Fitting a nanobody to a helical face of a HEPN domain protein

A surface that mixes exposed hydrophobic groups with charged ones poses a double problem: a binder must cover the former while compensating the latter for any water they lose. The target here, a HEPN domain-containing protein from Hyphomicrobiales, presents such a surface on its helices and adjoining loops.

The target sequence is: MTLERNTLQAIAGAKLRDAELLFQNQRYSNAYYLFGYAAEIAIKSRISRLFQPDTIPDKKFVQDVYSHDLNRLIALAGLFSDLTQSRTASPIFDGHWSAVSDWNEASRYDMIDVFEATAMRNAMVDEEQGIFRWLQERW

The starting nanobody sequence is: EVQLVESGGGLVQPGRSLTLSCAASGFTFLKYRMGWYRQAPGKQRELVAAIIVVNGNAADSVKGRFTISRDNAKNSIYLQMNSLRPEDTALYYCAATRKRRSRYEYWGQGTQVTVSS

The two are predicted to dock like this:
Amino acid sequence: MTLERNTLQAIAGAKLRDAELLFQNQRYSNAYYLFGYAAEIAIKSRISRLFQPDTIPDKKFVQDVYSHDLNRLIALAGLFSDLTQSRTASPIFDGHWSAVSDWNEASRYDMIDVFEATAMRNAMVDEEQGIFRWLQERW
Amino acid sequence: EVQLVESGGGLVQPGRSLTLSCAASGFTFLKYRMGWYRQAPGKQRELVAAIIVVNGNAADSVKGRFTISRDNAKNSIYLQMNSLRPEDTALYYCAATRKRRSRYEYWGQGTQVTVSS
């Protein structure tokens, strides 16, 4: 199945809204999982810009796109320098990224309490230092 | 080396307030999840409040009465305990972990809080 950049952006936004709904209904494990998944899809939407027409992508590049490691995906998206600058400029943003980047797909098997779910939600949607808006500005 | 040192415990009357402090060293403070646990005699250790990045939350049993906070300049977290009750009597521990875990990696020695007339 091939997904276009605009579709990935729409899916990421939908996952964020679904995660918020789940959080407000105290479904913390699922909310945590969907917040992280929204970040992954958002990063992948930017990675889609890097595929070149009329070329065969490097094998390592293709393999890395399927990673669930958000730090690896950020690097692949060409955002490592921007992320480092934002983390250095703001200890709060740095903490938010640390909280979000603890996520991976295996988190769907985790029991997540209100403490972890709240931290993930706020890291993603913080008005000034939120990870999701940061990604939206660069996708 | 990670070290956690609690202070501020004591004997207080019901309805009064107390502030616990935990001084931390040996790690990058904002990257660690930190929490306060308590253990009453004959009971299991329970999480009372946690702070992750800037998000402090209290357990349901003390919500509205206990507040966790941090001071990054002093590498410290605090537990403000208001409207104390005899059932809050326990040994209070500071704990820290870098990664999301069911059990925290680092623990202080504890500070005793006793709420009695």

Residues are numbered sequentially along each chain, without an antibody numbering scheme. All structures and effects on binding are computed from a model of the interface, and none is measured.

At the start, the binder's CDR2 and framework residue L47 gather around target F115, while binder R33 in CDR1 and K99 and R100 in CDR3 meet target carboxylates. Each design makes replacements in the best binder so far, called the incumbent.

The first design is N55T+R98L. In CDR2, N55 lies against target A119 and hydrogen-bonds to target N122, while R98 in CDR3 only grazes target D102. The predicted result is a gain in binding, and this design becomes the incumbent. T55 contacts target T118, A119 and N122, and L98 has no steady partner. Binder R100 gains a salt bridge to target D102, while binder L30 and K31 lose their contacts. Threonine may fit the helix better, but the two replacements cannot be credited separately.

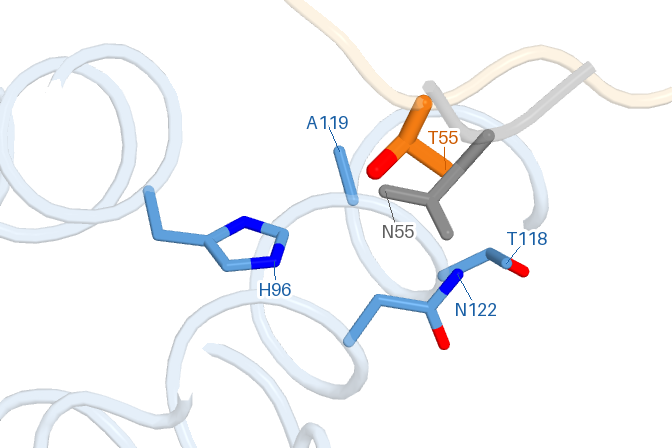
N55T is shown with the old side chain in gray, the new in orange, and target H96, T118, A119 and N122 in blue. These views use one predicted model apiece and draw its polar contacts as dashes; the text goes by what most predictions agree on, which may be fewer bonds.

T55R puts a long, charged side chain where threonine meets target T118, A119 and N122. Introduce it, and predicted binding declines steeply. No reliable binding pose emerges, so crowding against the helix is only a plausible explanation.

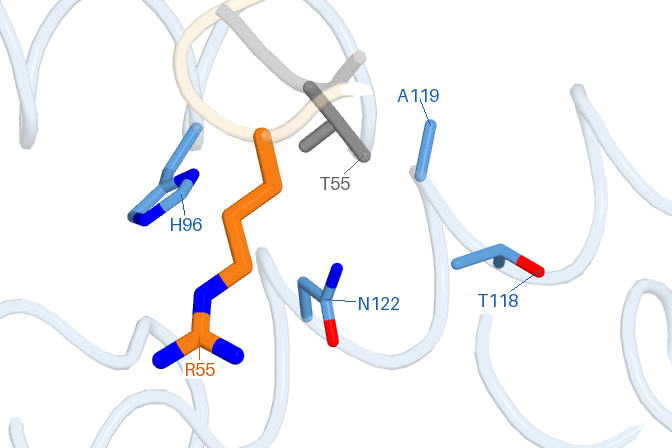
T55R is shown beside target H96, T118, A119 and N122.

Next comes V54N, at a CDR2 valine resting on target G95. Modelled binding is essentially unaffected, and the incumbent stays. N54 merely brushes target I92. Binder L30 and K31 regain their contacts, while binder T55 loses target N122 and binder R100 loses its bridge to target D102. These shifts may offset one another.

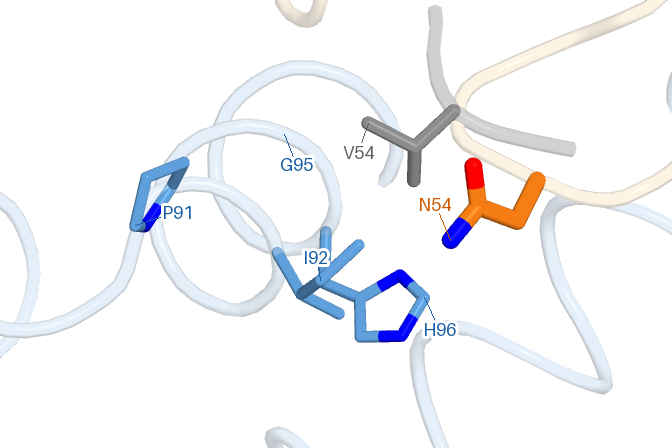
V54N is shown with target P91, I92, G95 and H96.

G56A adds a methyl group at a CDR2 position with no steady target contact. Assessed against the target, it gives a gain in predicted affinity and is carried forward. A56 has no steady partner either, and binder R100 loses its bridge to target D102, so the contacts do not explain the gain. Alanine restricts the backbone more than glycine and may steady the loop.

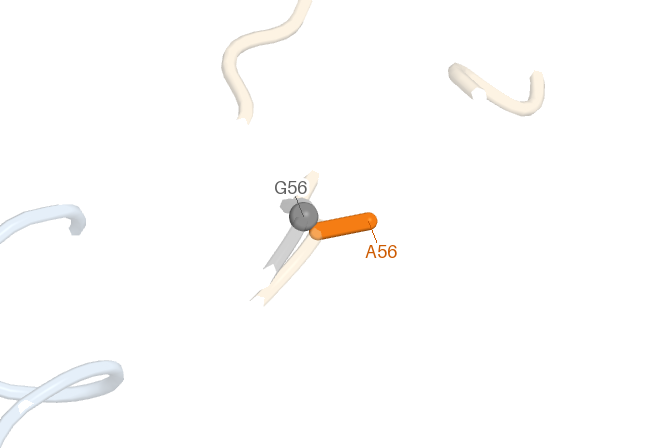
G56A is shown with no target residue near enough to draw.

N57D places a charge on a CDR2 residue that touches target F115 and hydrogen-bonds to target T118. As far as predicted binding goes, it is neutral, and N57 stays. D57 keeps the ring contact but loses the hydrogen bond, which suggests that this bond contributes little.

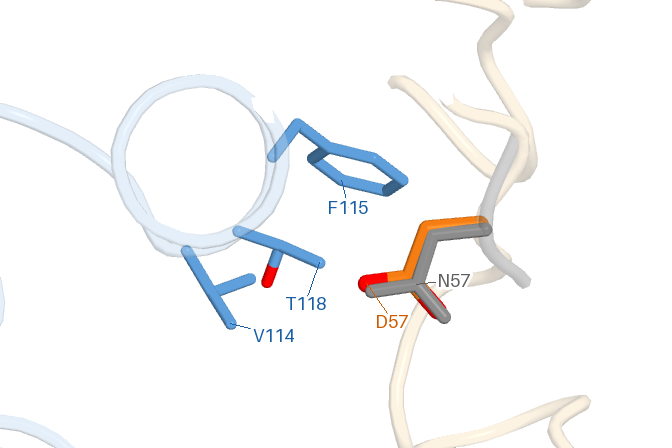
N57D is shown beside target V114, F115 and T118.

A50R enlarges a CDR2 alanine that sits against target F115. When binding is computed, the result is a loss relative to the incumbent. R50 keeps that contact and forms salt bridges with target D113 and E116, but binder V54 loses target G95 and binder R101 no longer rests on target D110. The new ion pairs may not repay the cost of accommodating and desolvating arginine.

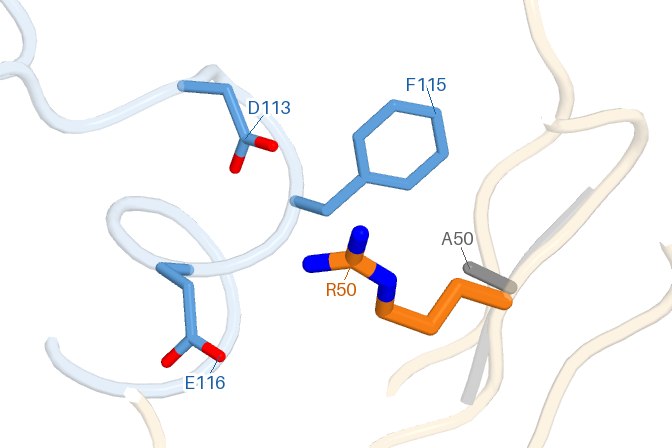
A50R is shown with target D113, F115 and E116.

V53A+T55N trims a CDR2 valine touching target G95 and A99, and restores asparagine where threonine touches target T118 and A119. Make both replacements, and expected binding declines. A53 reaches only target G95, while N55 contacts target A119 and N122. Each position gives up a packing partner, and either could account for the loss.

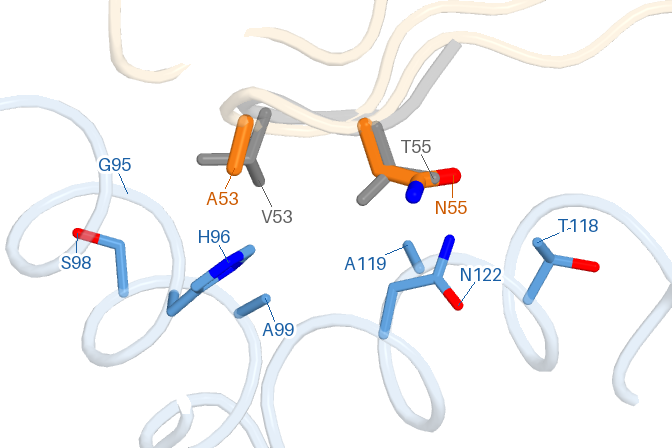
V53A+T55N is shown with target residues including G95, A99, T118, A119 and N122.

In A50F+V53S, the alanine against target F115 becomes aromatic and the valine against target G95 and A99 becomes small and polar. Predicted binding is greatly diminished. F50 still meets target F115, but S53 loses target A99 and neighbouring V54 loses target G95. Excess bulk at 50, poorer packing at 53, or both may be responsible.

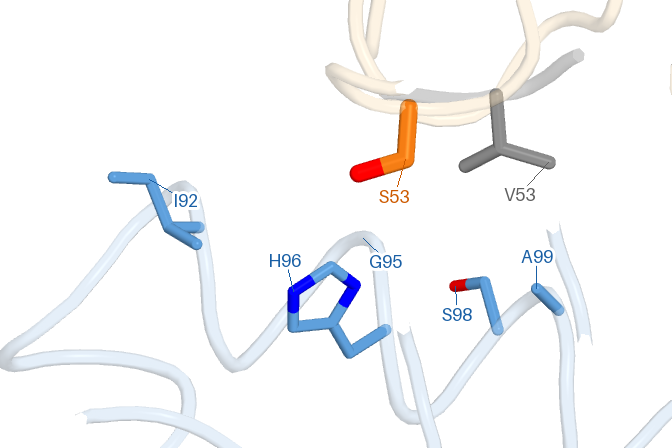
The V53S replacement is shown with target I92, G95, H96, S98 and A99.

A58Y+R100I alters two loops. A58 in CDR2 grazes target F115, whereas R100 lies against target Y32, hydrogen-bonds to it and to target S107, and pairs with target D110. The variant shows a loss in computed affinity. Y58 finds no steady partner, and I100 touches target E116 and makes a backbone hydrogen bond to target D102. The pose shifts, and binder L47 leaves target F115. Losing arginine's polar network is a likely cause, although this design does not isolate it.

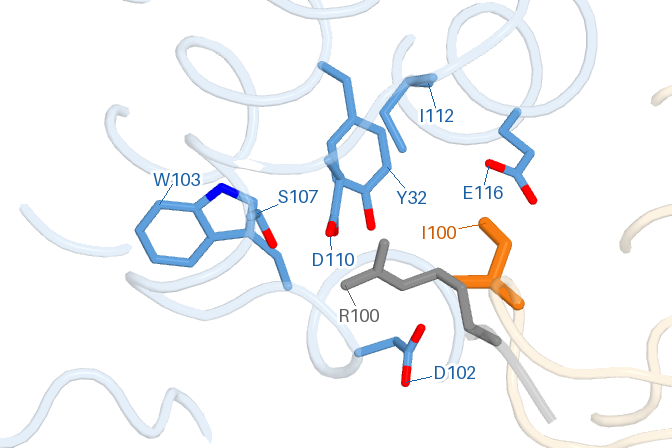
The R100I replacement is shown with target residues including Y32, D102, S107, D110 and E116.

R100K keeps the positive charge facing target Y32, S107 and D110. For modelled binding, it is detrimental. K100 still hydrogen-bonds to target Y32 and S107 and adds contacts with target D102, but the salt bridge to target D110 is gone. Charge alone seems insufficient: arginine's broad guanidinium group can engage more partners at once than lysine's amine, and isoleucine offers no polar side chain at all.

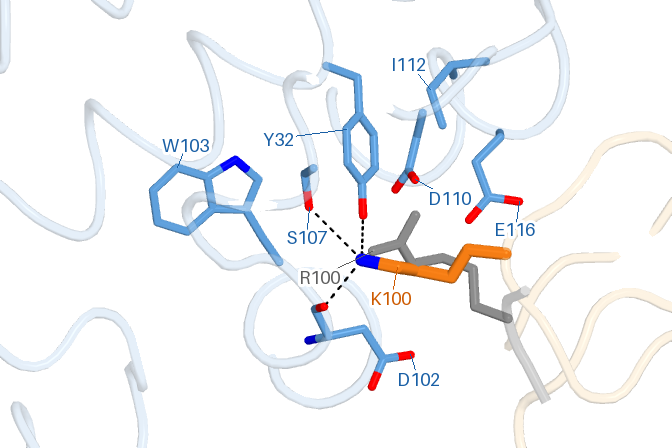
R100K is shown with target residues including Y32, D102, S107 and D110.

V53P puts a ring in place of the valine against target G95 and A99. The predicted result is a gain in binding over the incumbent, which this design now replaces. P53 keeps both contacts, while binder R100 adds packing against target D110 and I112 and a backbone hydrogen bond to target D102. Proline preserves the nonpolar reach that alanine and serine lack, and may also hold CDR2 in a suitable shape.

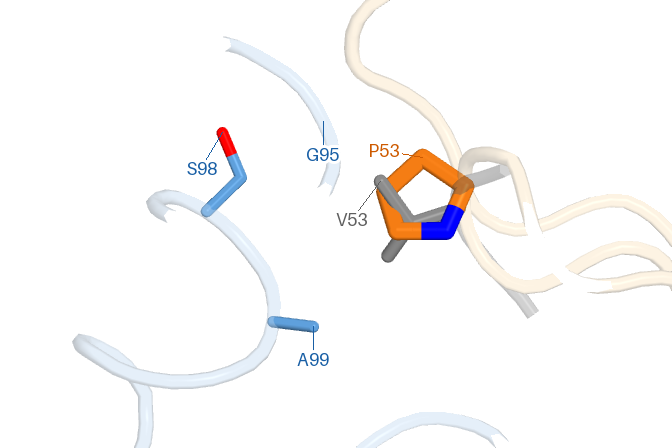
V53P is shown beside target G95, S98 and A99.

T55I retains threonine's branching but exchanges its hydroxyl for an ethyl group, next to target T118, A119 and N122. Introduce it, and computed binding falls sharply. The model cannot place this binder with confidence. Added bulk, lost polarity or both may be at fault.

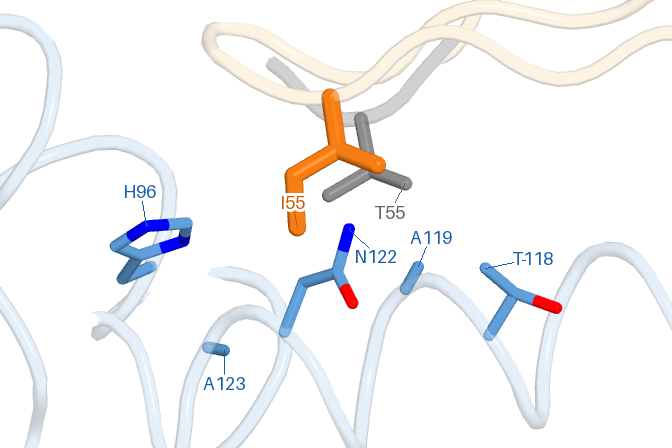
T55I is laid onto the incumbent's pose near target H96, T118, A119, N122 and A123.

R33M removes the CDR1 charge that forms salt bridges with target D102 and E116. Predicted binding is severely diminished, and there is no dependable pose to inspect. Methionine is long and flexible but cannot pair with carboxylates, which suggests that these bridges anchor the complex.

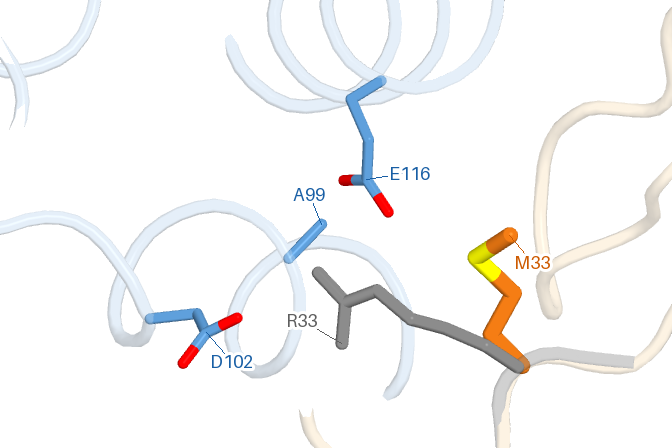
R33M is laid onto the incumbent's pose beside target A99, D102 and E116.

T55Q offers a longer polar side chain where threonine contacts target T118, A119 and N122. Against the target, it shows a large loss in expected affinity, again without a trustworthy pose. Taken with arginine and isoleucine, glutamine points to limited room here, even for a polar residue.

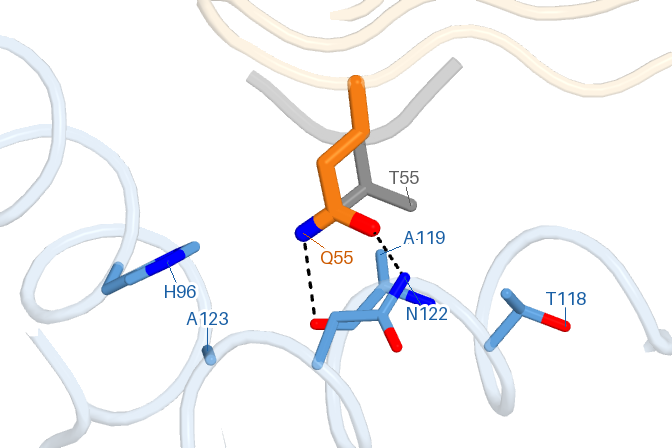
T55Q is shown with target H96, T118, A119, N122 and A123.

K99R exchanges one cation for another at a CDR3 position that now only brushes target D102. In terms of predicted binding, it is strongly detrimental, and the model settles on no convincing complex. Lysine's slight contact does not explain so large an effect, though the loop may lack space for a guanidinium group.

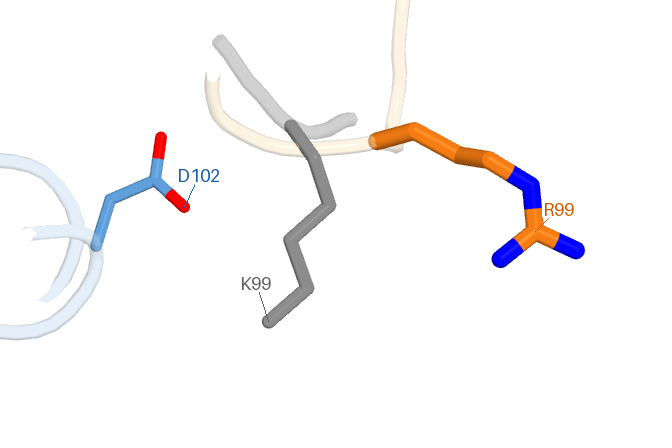
K99R is laid onto the incumbent's pose next to target D102.

R33H puts a shorter, mostly uncharged side chain in place of the arginine bridging target D102 and E116. The computed result is a loss of binding relative to the incumbent. H33 scarcely reaches target D102, both bridges vanish, and binder R100 loses its packing against target D110. As with methionine, the missing charge probably matters.

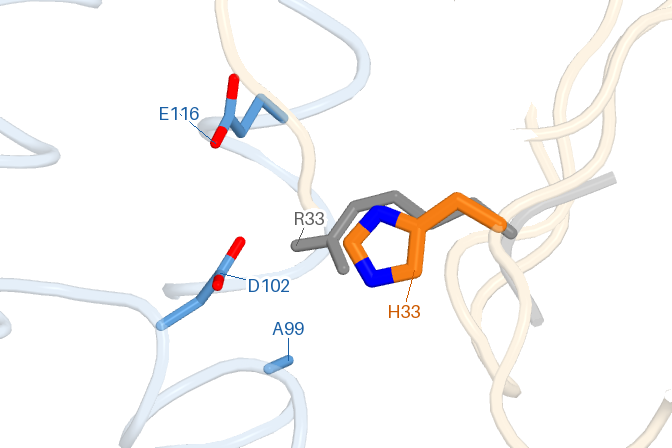
R33H is shown with target A99, D102 and E116.

The best design overall is V53P+N55T+G56A+R98L, predicted to bind far better than the start and modelled with a confident interface.

Its sequence is: EVQLVESGGGLVQPGRSLTLSCAASGFTFLKYRMGWYRQAPGKQRELVAAIIPVTANAADSVKGRFTISRDNAKNSIYLQMNSLRPEDTALYYCAATLKRRSRYEYWGQGTQVTVSS

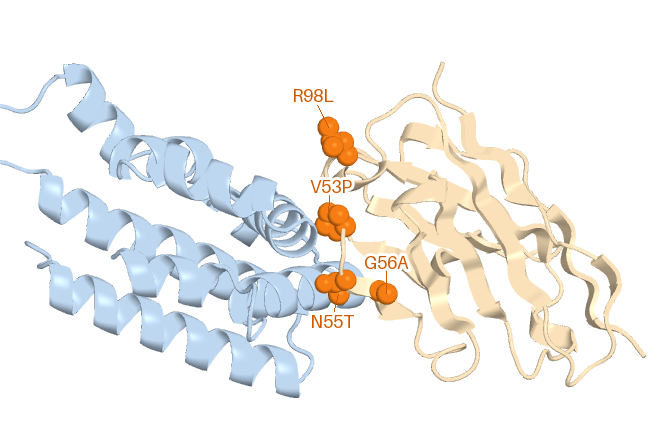
The final complex is shown with the target in pale blue, the binder in pale orange, and side chains that differ from the start as orange spheres.

For this target, the predictions favor two binder arginines: R33 to pair with target D102 and E116, and R100 to link target Y32, S107 and D110. Alongside them, they favor a compact CDR2 surface. Binder A50, I52 and N57 join framework L47 around target F115, proline at 53 covers target G95 and A99, and a small polar threonine at 55 fits against target T118, A119 and N122. Alanine is preferred to glycine at 56, while positions 54 and 57 tolerate the similarly sized replacements tried. The predictions argue against replacing either arginine, enlarging position 50 or 55, or exchanging K99 for arginine, however conservative that change may look.